# A helical minibinder against the strands and loops of THEM4

The binder covers a patch of β-strands and flanking loops on the acyl-coenzyme A thioesterase THEM4. This surface mixes aromatic and aliphatic side chains with charged groups and exposed backbone.

Target sequence: MTLKAFQDFYPDDVSHCYGCGRLNAEGLQIKSFWDGEESVCHFRPRPYHTALPGYVYGGLIASLIDCHATGTAAAARHREENRAMGTEPPLRFVTASLHVDYLAPTPIAAVLELRGRVREIKGRKVSVAVTLSADGSLCARGEVVAVQMPPDWMEKLKLKGSRGPGVKGSSEKLPDSE

Starting minibinder, 67 residues: RREEFLKLMGVTEEELQAMSEQEKDNLYQRALPILLRRVKKTGLSPEEQRKRFFEESKELEPFVFSN

Co-folded model of the target and the binder:
């Protein structure tokens, strides 16, 4: 029996993330699941995920917290709507804010555990608190606000990029075609 | 034991030996939620479950990274 993580249910156009994209073969591909009232993700750092020898790079920690929290937001919104992940319409979330407190060095030779709790669901915003521990010892905390993208967000990006000739290769255009 | 792990993950020994380091990491990552579910079914206290999970996750490493 194959367990499906929150991130395995994402539509393809939001499955290329460095942290959790199942279609990004060079990414971290984290997987998040419910564990009662908490979401949980485990991650084994590689030797090159280091900053100082023996310890995990803080930006990687932020990436893990960010992606675990946004996955939790999507899953929590489905739970609030009493519908399973993978059902139509798909919910797409992006990070609006990410705050991380680094409480202790995170050893690289450990399995990291991230646990998320939903603080609030308000409109299109979901606030998630995350802890990151290494072999049971708390190393970091995060507070993340994720925001559900409106259904036509990707279409708006495509239209913006096709505006007049004065804007070469518009930096606002990052479309995935439907 | 290694054979049982590989069977559970749907991977032959030959396939494992051909995996890149990225593919081995992905295999290890896929195993961790399965391990967690097994540990939770023990009925142990949350603290004992956490300890058991981390002990067993370390025992799992040589099954995947056997160099």
């Amino acid at each position: 029996m194959t367990l499906k993580a929150f991130q395995d249910f994402y539509p393809d156009d939001v499955s290329h993330c460095y942290g959790c994209g199942r279609l990004n073969a060079e990414g971290l591909q984290i997987k998040s699941f419910w564990d009662g009232e908490e979401s949980v993700c485990h991650f084994r750092p590689r030797p090159y995920h280091t900053a100082l020898p023996g310890y995990v790079y803080g930006g990687l920690i932020a990436s893990l917290i960010d992606c675990h929290a946004t996955g939790t937001a999507a899953a929590a919104r489905h739970r609030e709507e009493n519908r399973a992940m993978g059902t139509e319409p798909p919910l797409r979330f992006v990070t609006a804010s990410l705050h991380v407190d680094y409480l202790a060095p995170t050893p690289i030779a450990a399995v990291l555990e991230l646990r998320g709790r939903v603080r609030e669901i308000k409109g299109r915003k979901v606030s998630v608190a995350v802890t990151l521990s290494a072999d049971g010892s708390l190393c970091a905390r995060g507070e993340v606000v994720a925001v559900q993208m409106p259904p036509d967000w990707m279409e708006k990006l495509k239209l913006k990029g096709s505006r007049g000739p004065g804007v070469k290769g518009s930096s606002e255009k990052l479309p995935d075609s439907e | 034991r290694r054979e049982e792990f590989l069977k559970l993950m749907g991977v032959t020994e030959e396939e494992l030996q051909a995996m890149s380091e990225q593919e081995k990491d992905n295999l290890y990552q896929r195993a961790l939620p399965i391990l967690l579910r097994r540990v939770k079914k023990t009925g142990l206290s949350p603290e004992e479950q956490r300890k058991r999970f981390f002990e067993e996750s370390k025992e799992l490493e040589p099954f995947v990274f056997s160099n």

All structures and outcomes here come from computation, with no affinity measured.

At the start, binder helix 3 lies across target Phe33, His42 and Phe43, with salt bridges to target Arg44 and Arg46 at one end and Asp35 at the other. Helix 4 covers target His42, Val111, Glu113 and Asp135. Each design is made from the best so far, called the parent, and substitutions always refer to the binder.

## Helix 3 and the flanking loops

The first design, N26R/R37W, is a better predicted binder and becomes the parent. Binder Asn26 only grazes target Gln29, whereas Arg26 lies against it and hydrogen-bonds to the backbone of target Ala25 and Gly27. Arginine's reach and hydrogen-bond donors plausibly suit this loop. Binder Trp37 rests on target Met1, where Arg37 met Leu3, and may share the credit.

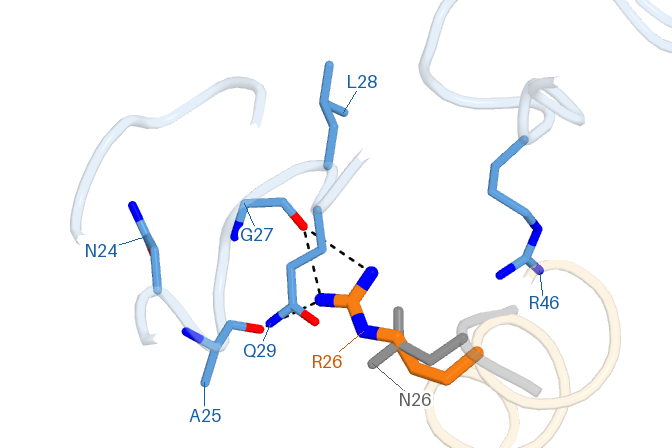
N26R beside target Ala25, Gly27 and Gln29, with the old side chain gray, the new one orange and target residues blue. Dashes in these pictures mark polar contacts in a single prediction; the text follows the consensus of the predictions, so the two can differ.

With P33G/W37L/E61S, predicted affinity falls sharply. In the parent, binder Pro33 sits on target Phe33, Trp37 touches target Met1, and Glu61 pairs with target Arg44. All three become smaller and a charge is removed, but the variant cannot be placed reliably, so its contacts are unknown.

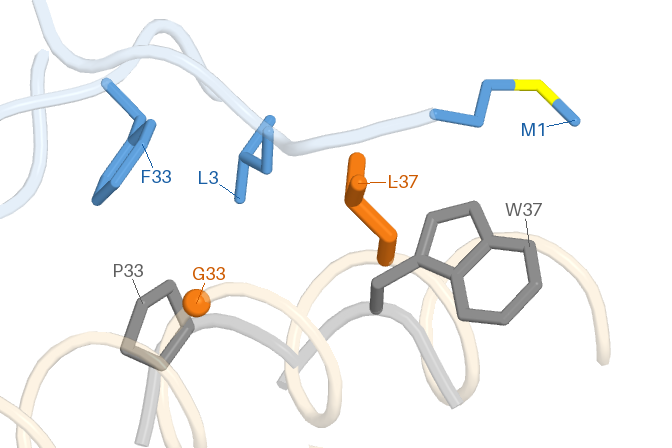
P33G and W37L near target Met1, Leu3 and Phe33.

## Around target His42 and Arg44

Y28F/L32Q is a much poorer predicted binder. Binder Phe28 keeps the tyrosine's contact with target Arg44 and adds Val111, while Gln32 lies against target His42 as leucine did. An amide placed here without hydrogen bonds to the target may not repay the cost of shedding water. Bonds to the backbone of target Ala25 and Gly27 are also lost, so the cause is uncertain.

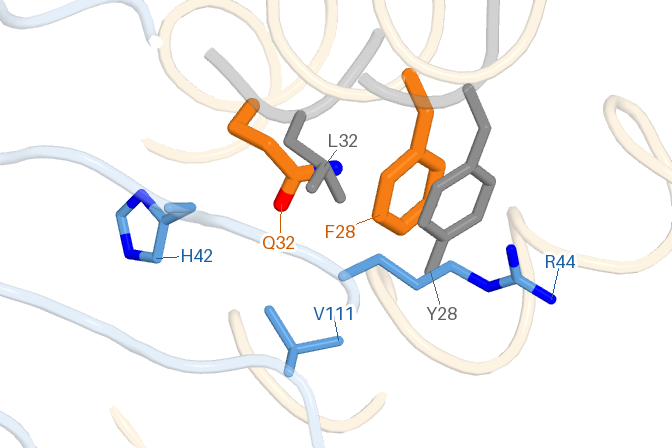
Y28F and L32Q with target His42, Arg44 and Val111.

E3R/F65Y is predicted to be neutral, and the parent stays. Binder position 3, in helix 1, makes no lasting target contact with either charge. The ring at binder position 65 moves from target Arg44 to Arg46, as does the salt bridge from binder Asp25, which looks like an even exchange.

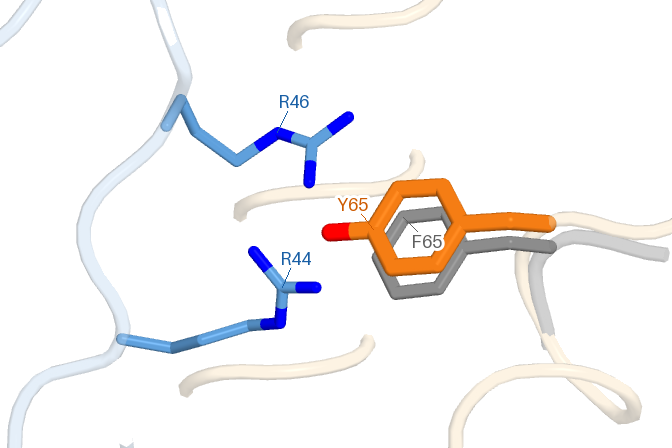
F65Y near target Arg44 and Arg46.

K40R/F54A is far inferior by the score. Binder Arg40 preserves the salt bridge to target Asp35, though not the lysine's packing. Binder Phe54 spans target His42, Val111, Glu113 and Asp135, and alanine holds none of them. Uncovering that patch with nothing to compensate may be costly, although binder Trp37 also leaves target Met1.

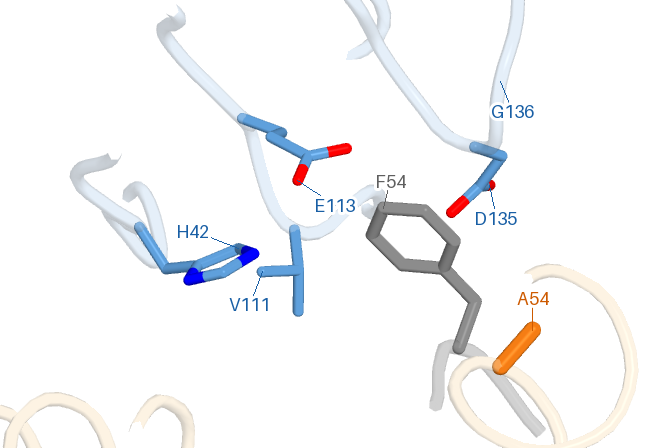
F54A opposite target His42, Val111, Glu113 and Asp135.

With L32Q/F54A/S57M, predicted affinity rises, and all three substitutions are carried forward. The binder shifts, and where Leu32 simply touched target His42, Gln32 now hydrogen-bonds to that side chain and to the backbone of target Lys31 and His42, while fitting against Phe33 and Cys41. Binder Ala54 gives up the phenylalanine's broad contact, but Met57 reaches target His42, whereas Ser57 only brushed Val111. L32Q and F54A each appeared in a poorer design, so their value seems to depend on context. Perhaps the smaller alanine and longer methionine let the helices settle where glutamine finds partners.

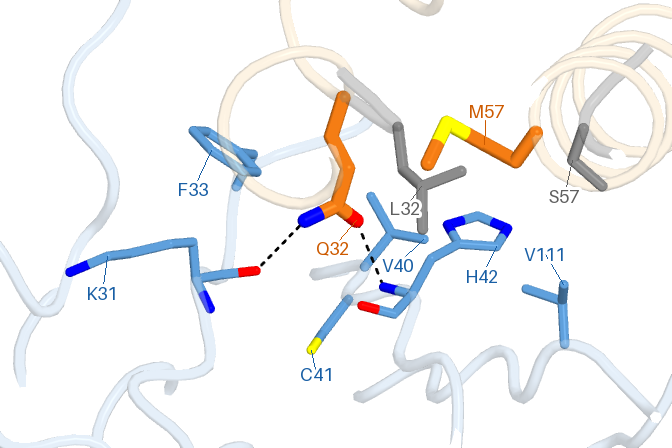
L32Q and S57M among target Lys31, Phe33, Cys41, His42 and Val111.

## The loop around target Gly27

K7E/R26N/P33G is predicted to be deleterious. Binder position 7 has no persistent target contact before or after. Asn26 loses the arginine's hydrogen bonds to target Ala25, Gly27 and Gln29, and Gly33 only skims target Leu3 and Phe33, where proline sat snugly. Binder Leu36 gains contact with target Phe33 and Val40, but the lost loop bonds may outweigh this.

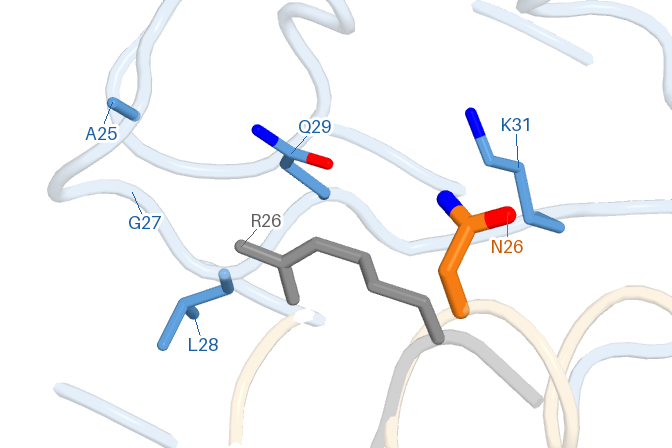
R26N beside target Ala25, Gly27, Gln29 and Lys31.

For R26Y/F65I, predicted affinity falls steeply. Binder Tyr26 still bonds to the backbone of target Ala25 and Gly27 but loses the hydrogen bond to target Gln29. Ile65 touches target Arg44 as phenylalanine did. Elsewhere, binder Gln32 loses its bond to the target His42 side chain. These modest changes do not readily explain so large a drop.

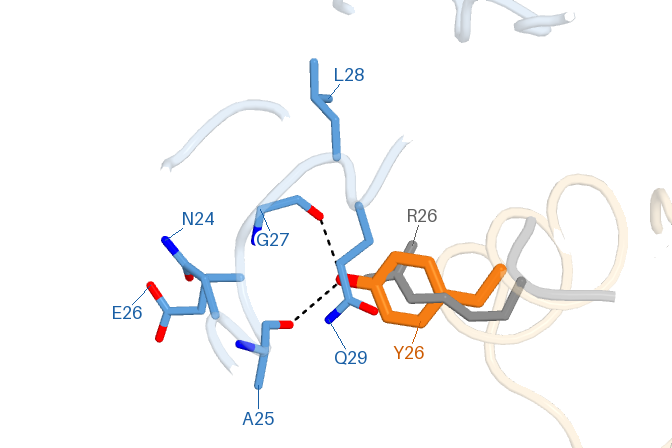
R26Y along the target loop from Asn24 to Gln29.

Q22Y/P33A/F65V gives a far poorer predicted binder. The parent uses Gln22 to hydrogen-bond to the backbone of target Ala25, Pro33 to cover target Leu3 and Phe33, and Phe65 to meet target Arg44. A bulky ring replaces the amide and the other side chains shrink, but with no trustworthy model of the complex, the loss cannot be traced.

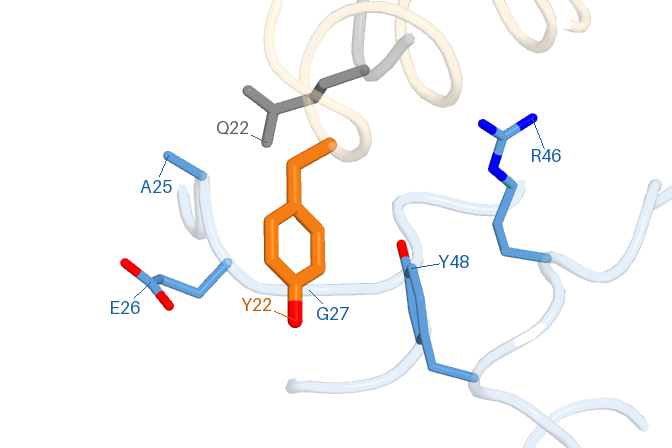
Q22Y near target Ala25, Glu26, Gly27 and Arg46.

## The strands and their borders

I34L/F53H is inferior by the score. Either side chain at binder position 34 hardly reaches target Met1. Binder Phe53 covers target Val40 and His42, while His53 retains only His42, and binder Gln29 slips off target Ile30. The smaller, more polar imidazole is probably a poorer partner for valine.

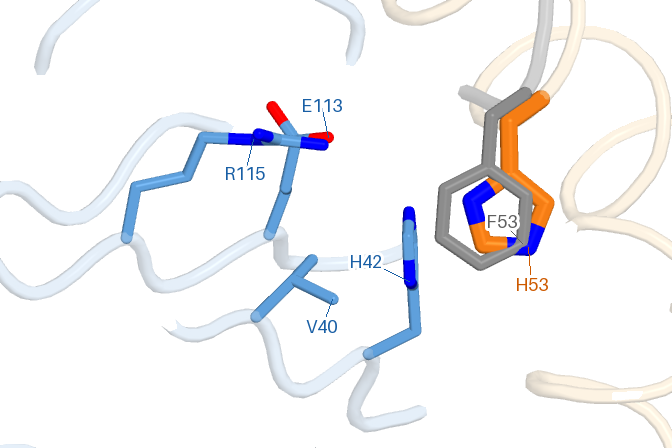
F53H with target Val40, His42, Glu113 and Arg115.

Q29W/R50M is predicted to be strongly deleterious. In the parent, binder Gln29 lies along target Ile30 and Lys31 and hydrogen-bonds to the backbone of Lys31 and His42, while binder Arg50 sits against the like-charged target Arg115. Methionine would remove that repulsion, but tryptophan cannot reproduce an amide's paired donor and acceptor. That makes Q29W the likelier cause, though the variant has no dependable placement to check.

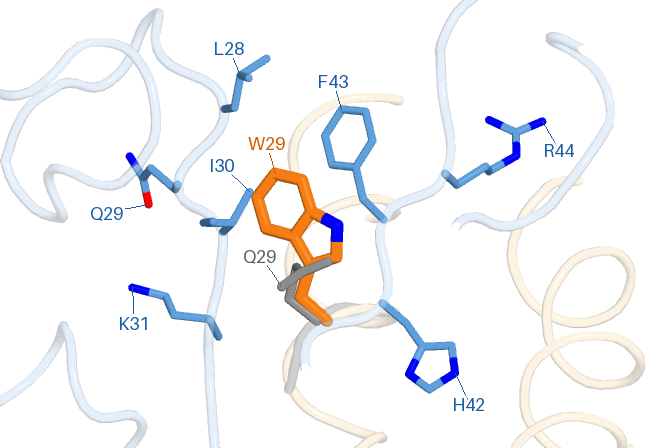
Q29W laid onto the parent's pose, near target Ile30, Lys31 and His42.

With R26N/E61D, predicted affinity falls. Binder Asn26 again forfeits the arginine's loop hydrogen bonds, leaving glancing contact with target Gln29 and Lys31. The shorter Asp61 keeps the salt bridge to target Arg44 but no longer reaches Val111. The result fits a need for length at position 26, without isolating it.

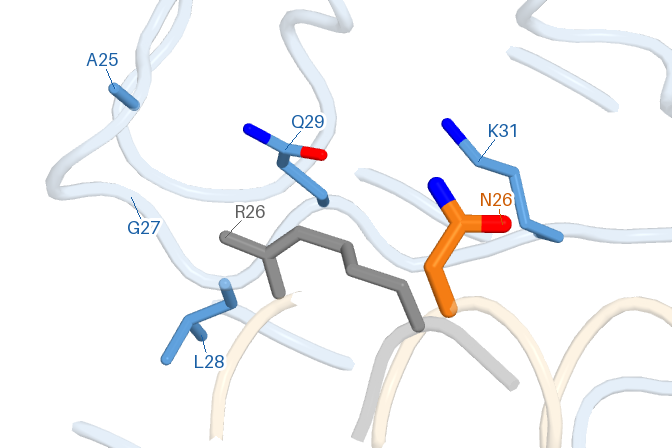
R26N with target Ala25, Gly27, Leu28, Gln29 and Lys31.

## The target's N-terminus and the charged rim

Y28F/P33G is superior by the score and becomes the parent. Binder Phe28 contacts target Arg44 and Val111 just as tyrosine did. Gly33 trades the proline's packing against target Leu3 and Phe33 for main-chain hydrogen bonds to target Thr2 and the Leu3 backbone. The backbone of binder Ile34 also bonds to Thr2, and binder Leu36 takes over the contact with Leu3 and Phe33. Removing the proline ring plausibly lets the target's N-terminus approach. Both substitutions appeared in poorer designs, so the benefit seems to depend on their neighbors.

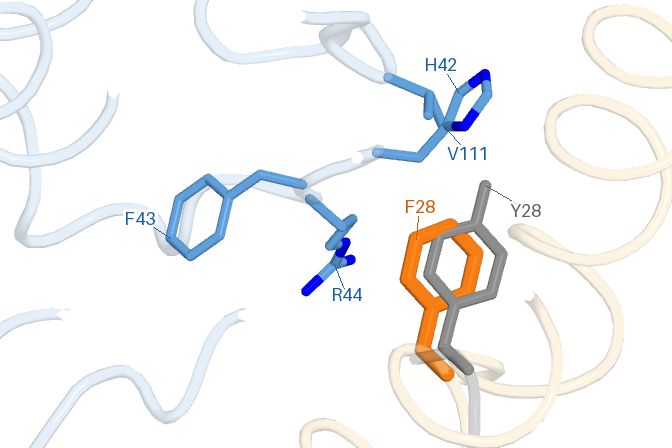
Y28F beside target His42, Phe43, Arg44 and Val111.

E21D/R50Y/K58R is a much poorer predicted binder. Tyr50 leaves the arginine's like-charged neighbor, target Arg115, to lie against target His42, Glu113 and Asp135, with new hydrogen bonds. However, Asp21 loses the glutamate's salt bridge to target Arg46, Arg58 loses the lysine's bridge to target Asp135, and some bonds to the target's N-terminus disappear. The tyrosine's gains apparently cannot cover these losses.

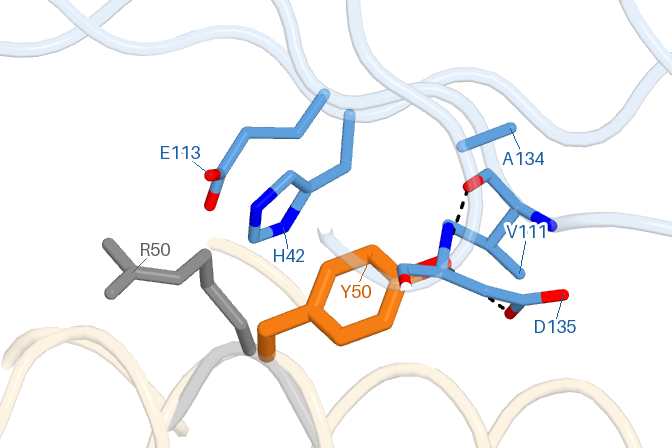
R50Y near target His42, Val111, Glu113 and Asp135, with the old binder laid onto the new pose.

Predicted affinity falls greatly with I34M/L36F. Binder Met34 lacks the main-chain bond that Ile34 made to target Thr2. Phe36 keeps the leucine's contact with target Leu3 but exchanges Phe33 for Trp34 and Asp35. Binder Gln32 also loses target Cys41 and its bond to the His42 side chain, suggesting that the new shapes disturb the seating of helix 3.

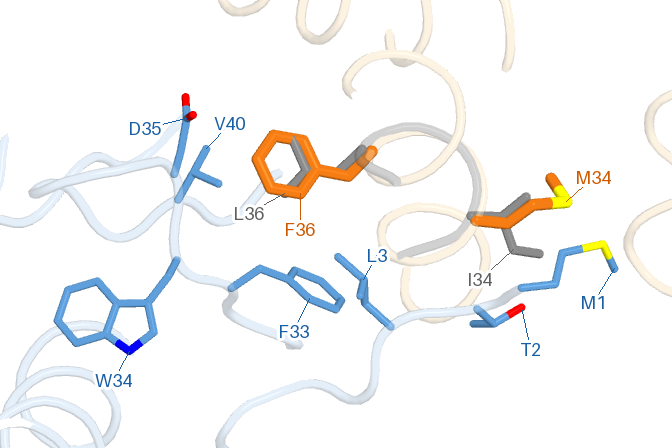
I34M and L36F among target Thr2, Leu3, Phe33, Trp34 and Asp35.

E21R/K58Q/F65Y is far inferior by the score. Binder Arg21 puts a positive charge beside target Arg46, where glutamate formed a salt bridge, and Gln58 reduces the bridge with target Asp135 to a hydrogen bond. Tyr65 stays on target Arg44. Since F65Y was part of a neutral design earlier, the charge changes are the likelier cause.

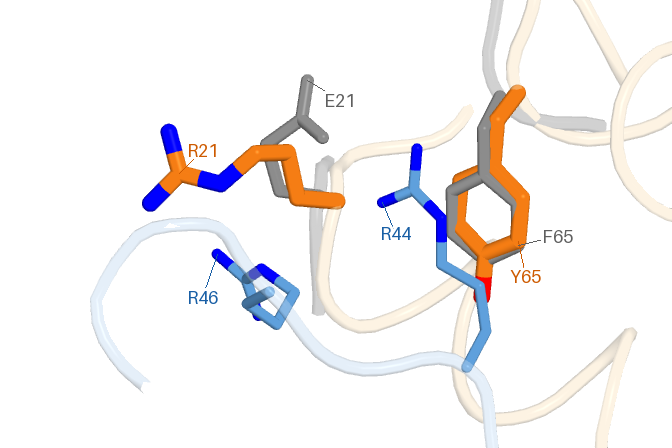
E21R and F65Y beside target Arg44 and Arg46.

## What this surface wants from a binder

The best design is the one produced by Y28F/P33G. It carries N26R/Y28F/L32Q/P33G/R37W/F54A/S57M relative to the start, is a far better predicted binder, and has a confidently modelled interface.

Final sequence: RREEFLKLMGVTEEELQAMSEQEKDRLFQRAQGILLWRVKKTGLSPEEQRKRFAEEMKELEPFVFSN

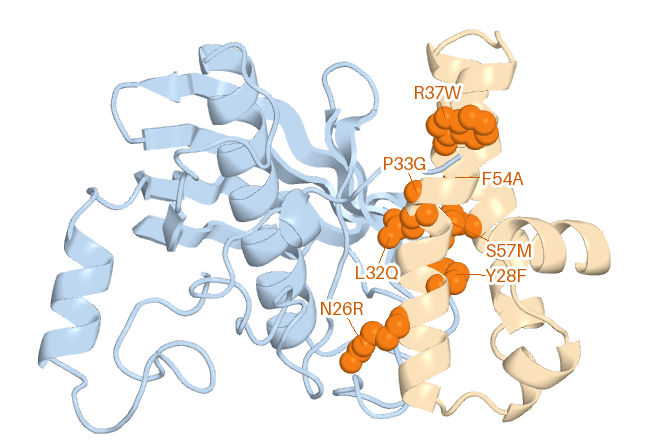
The final complex, with the target pale blue, the binder pale orange and side chains that differ from the start as orange spheres.

The predictions favor a helix that hydrogen-bonds to the target's exposed backbone. Glutamines at binder positions 29 and 32 serve target Lys31 and His42, and arginine at 26 reaches the loop around target Gly27. At the target's N-terminus, they favor binder Gly33 for close approach, with Ile34, Leu36 and Trp37 alongside.

Nonpolar side chains are favored around this polar center: binder Phe28 against target Arg44 and Val111, and Phe53 and Met57 over target His42, with a small residue at 54 in that arrangement. A ring at binder position 65 is the safer choice. At the rim, the preferred charges are complementary, with binder Glu21 and Asp25 facing target Arg46, Glu61 facing Arg44, Lys40 facing Asp35, and Lys58 facing Asp135.

The predictions disfavor designs that put bulky rings at binder positions 22, 26, 29 or 36, make position 53 more polar, or shorten, neutralize or reverse the rim's charged side chains. Every design changes several residues together, so these preferences are best read as applying to combinations.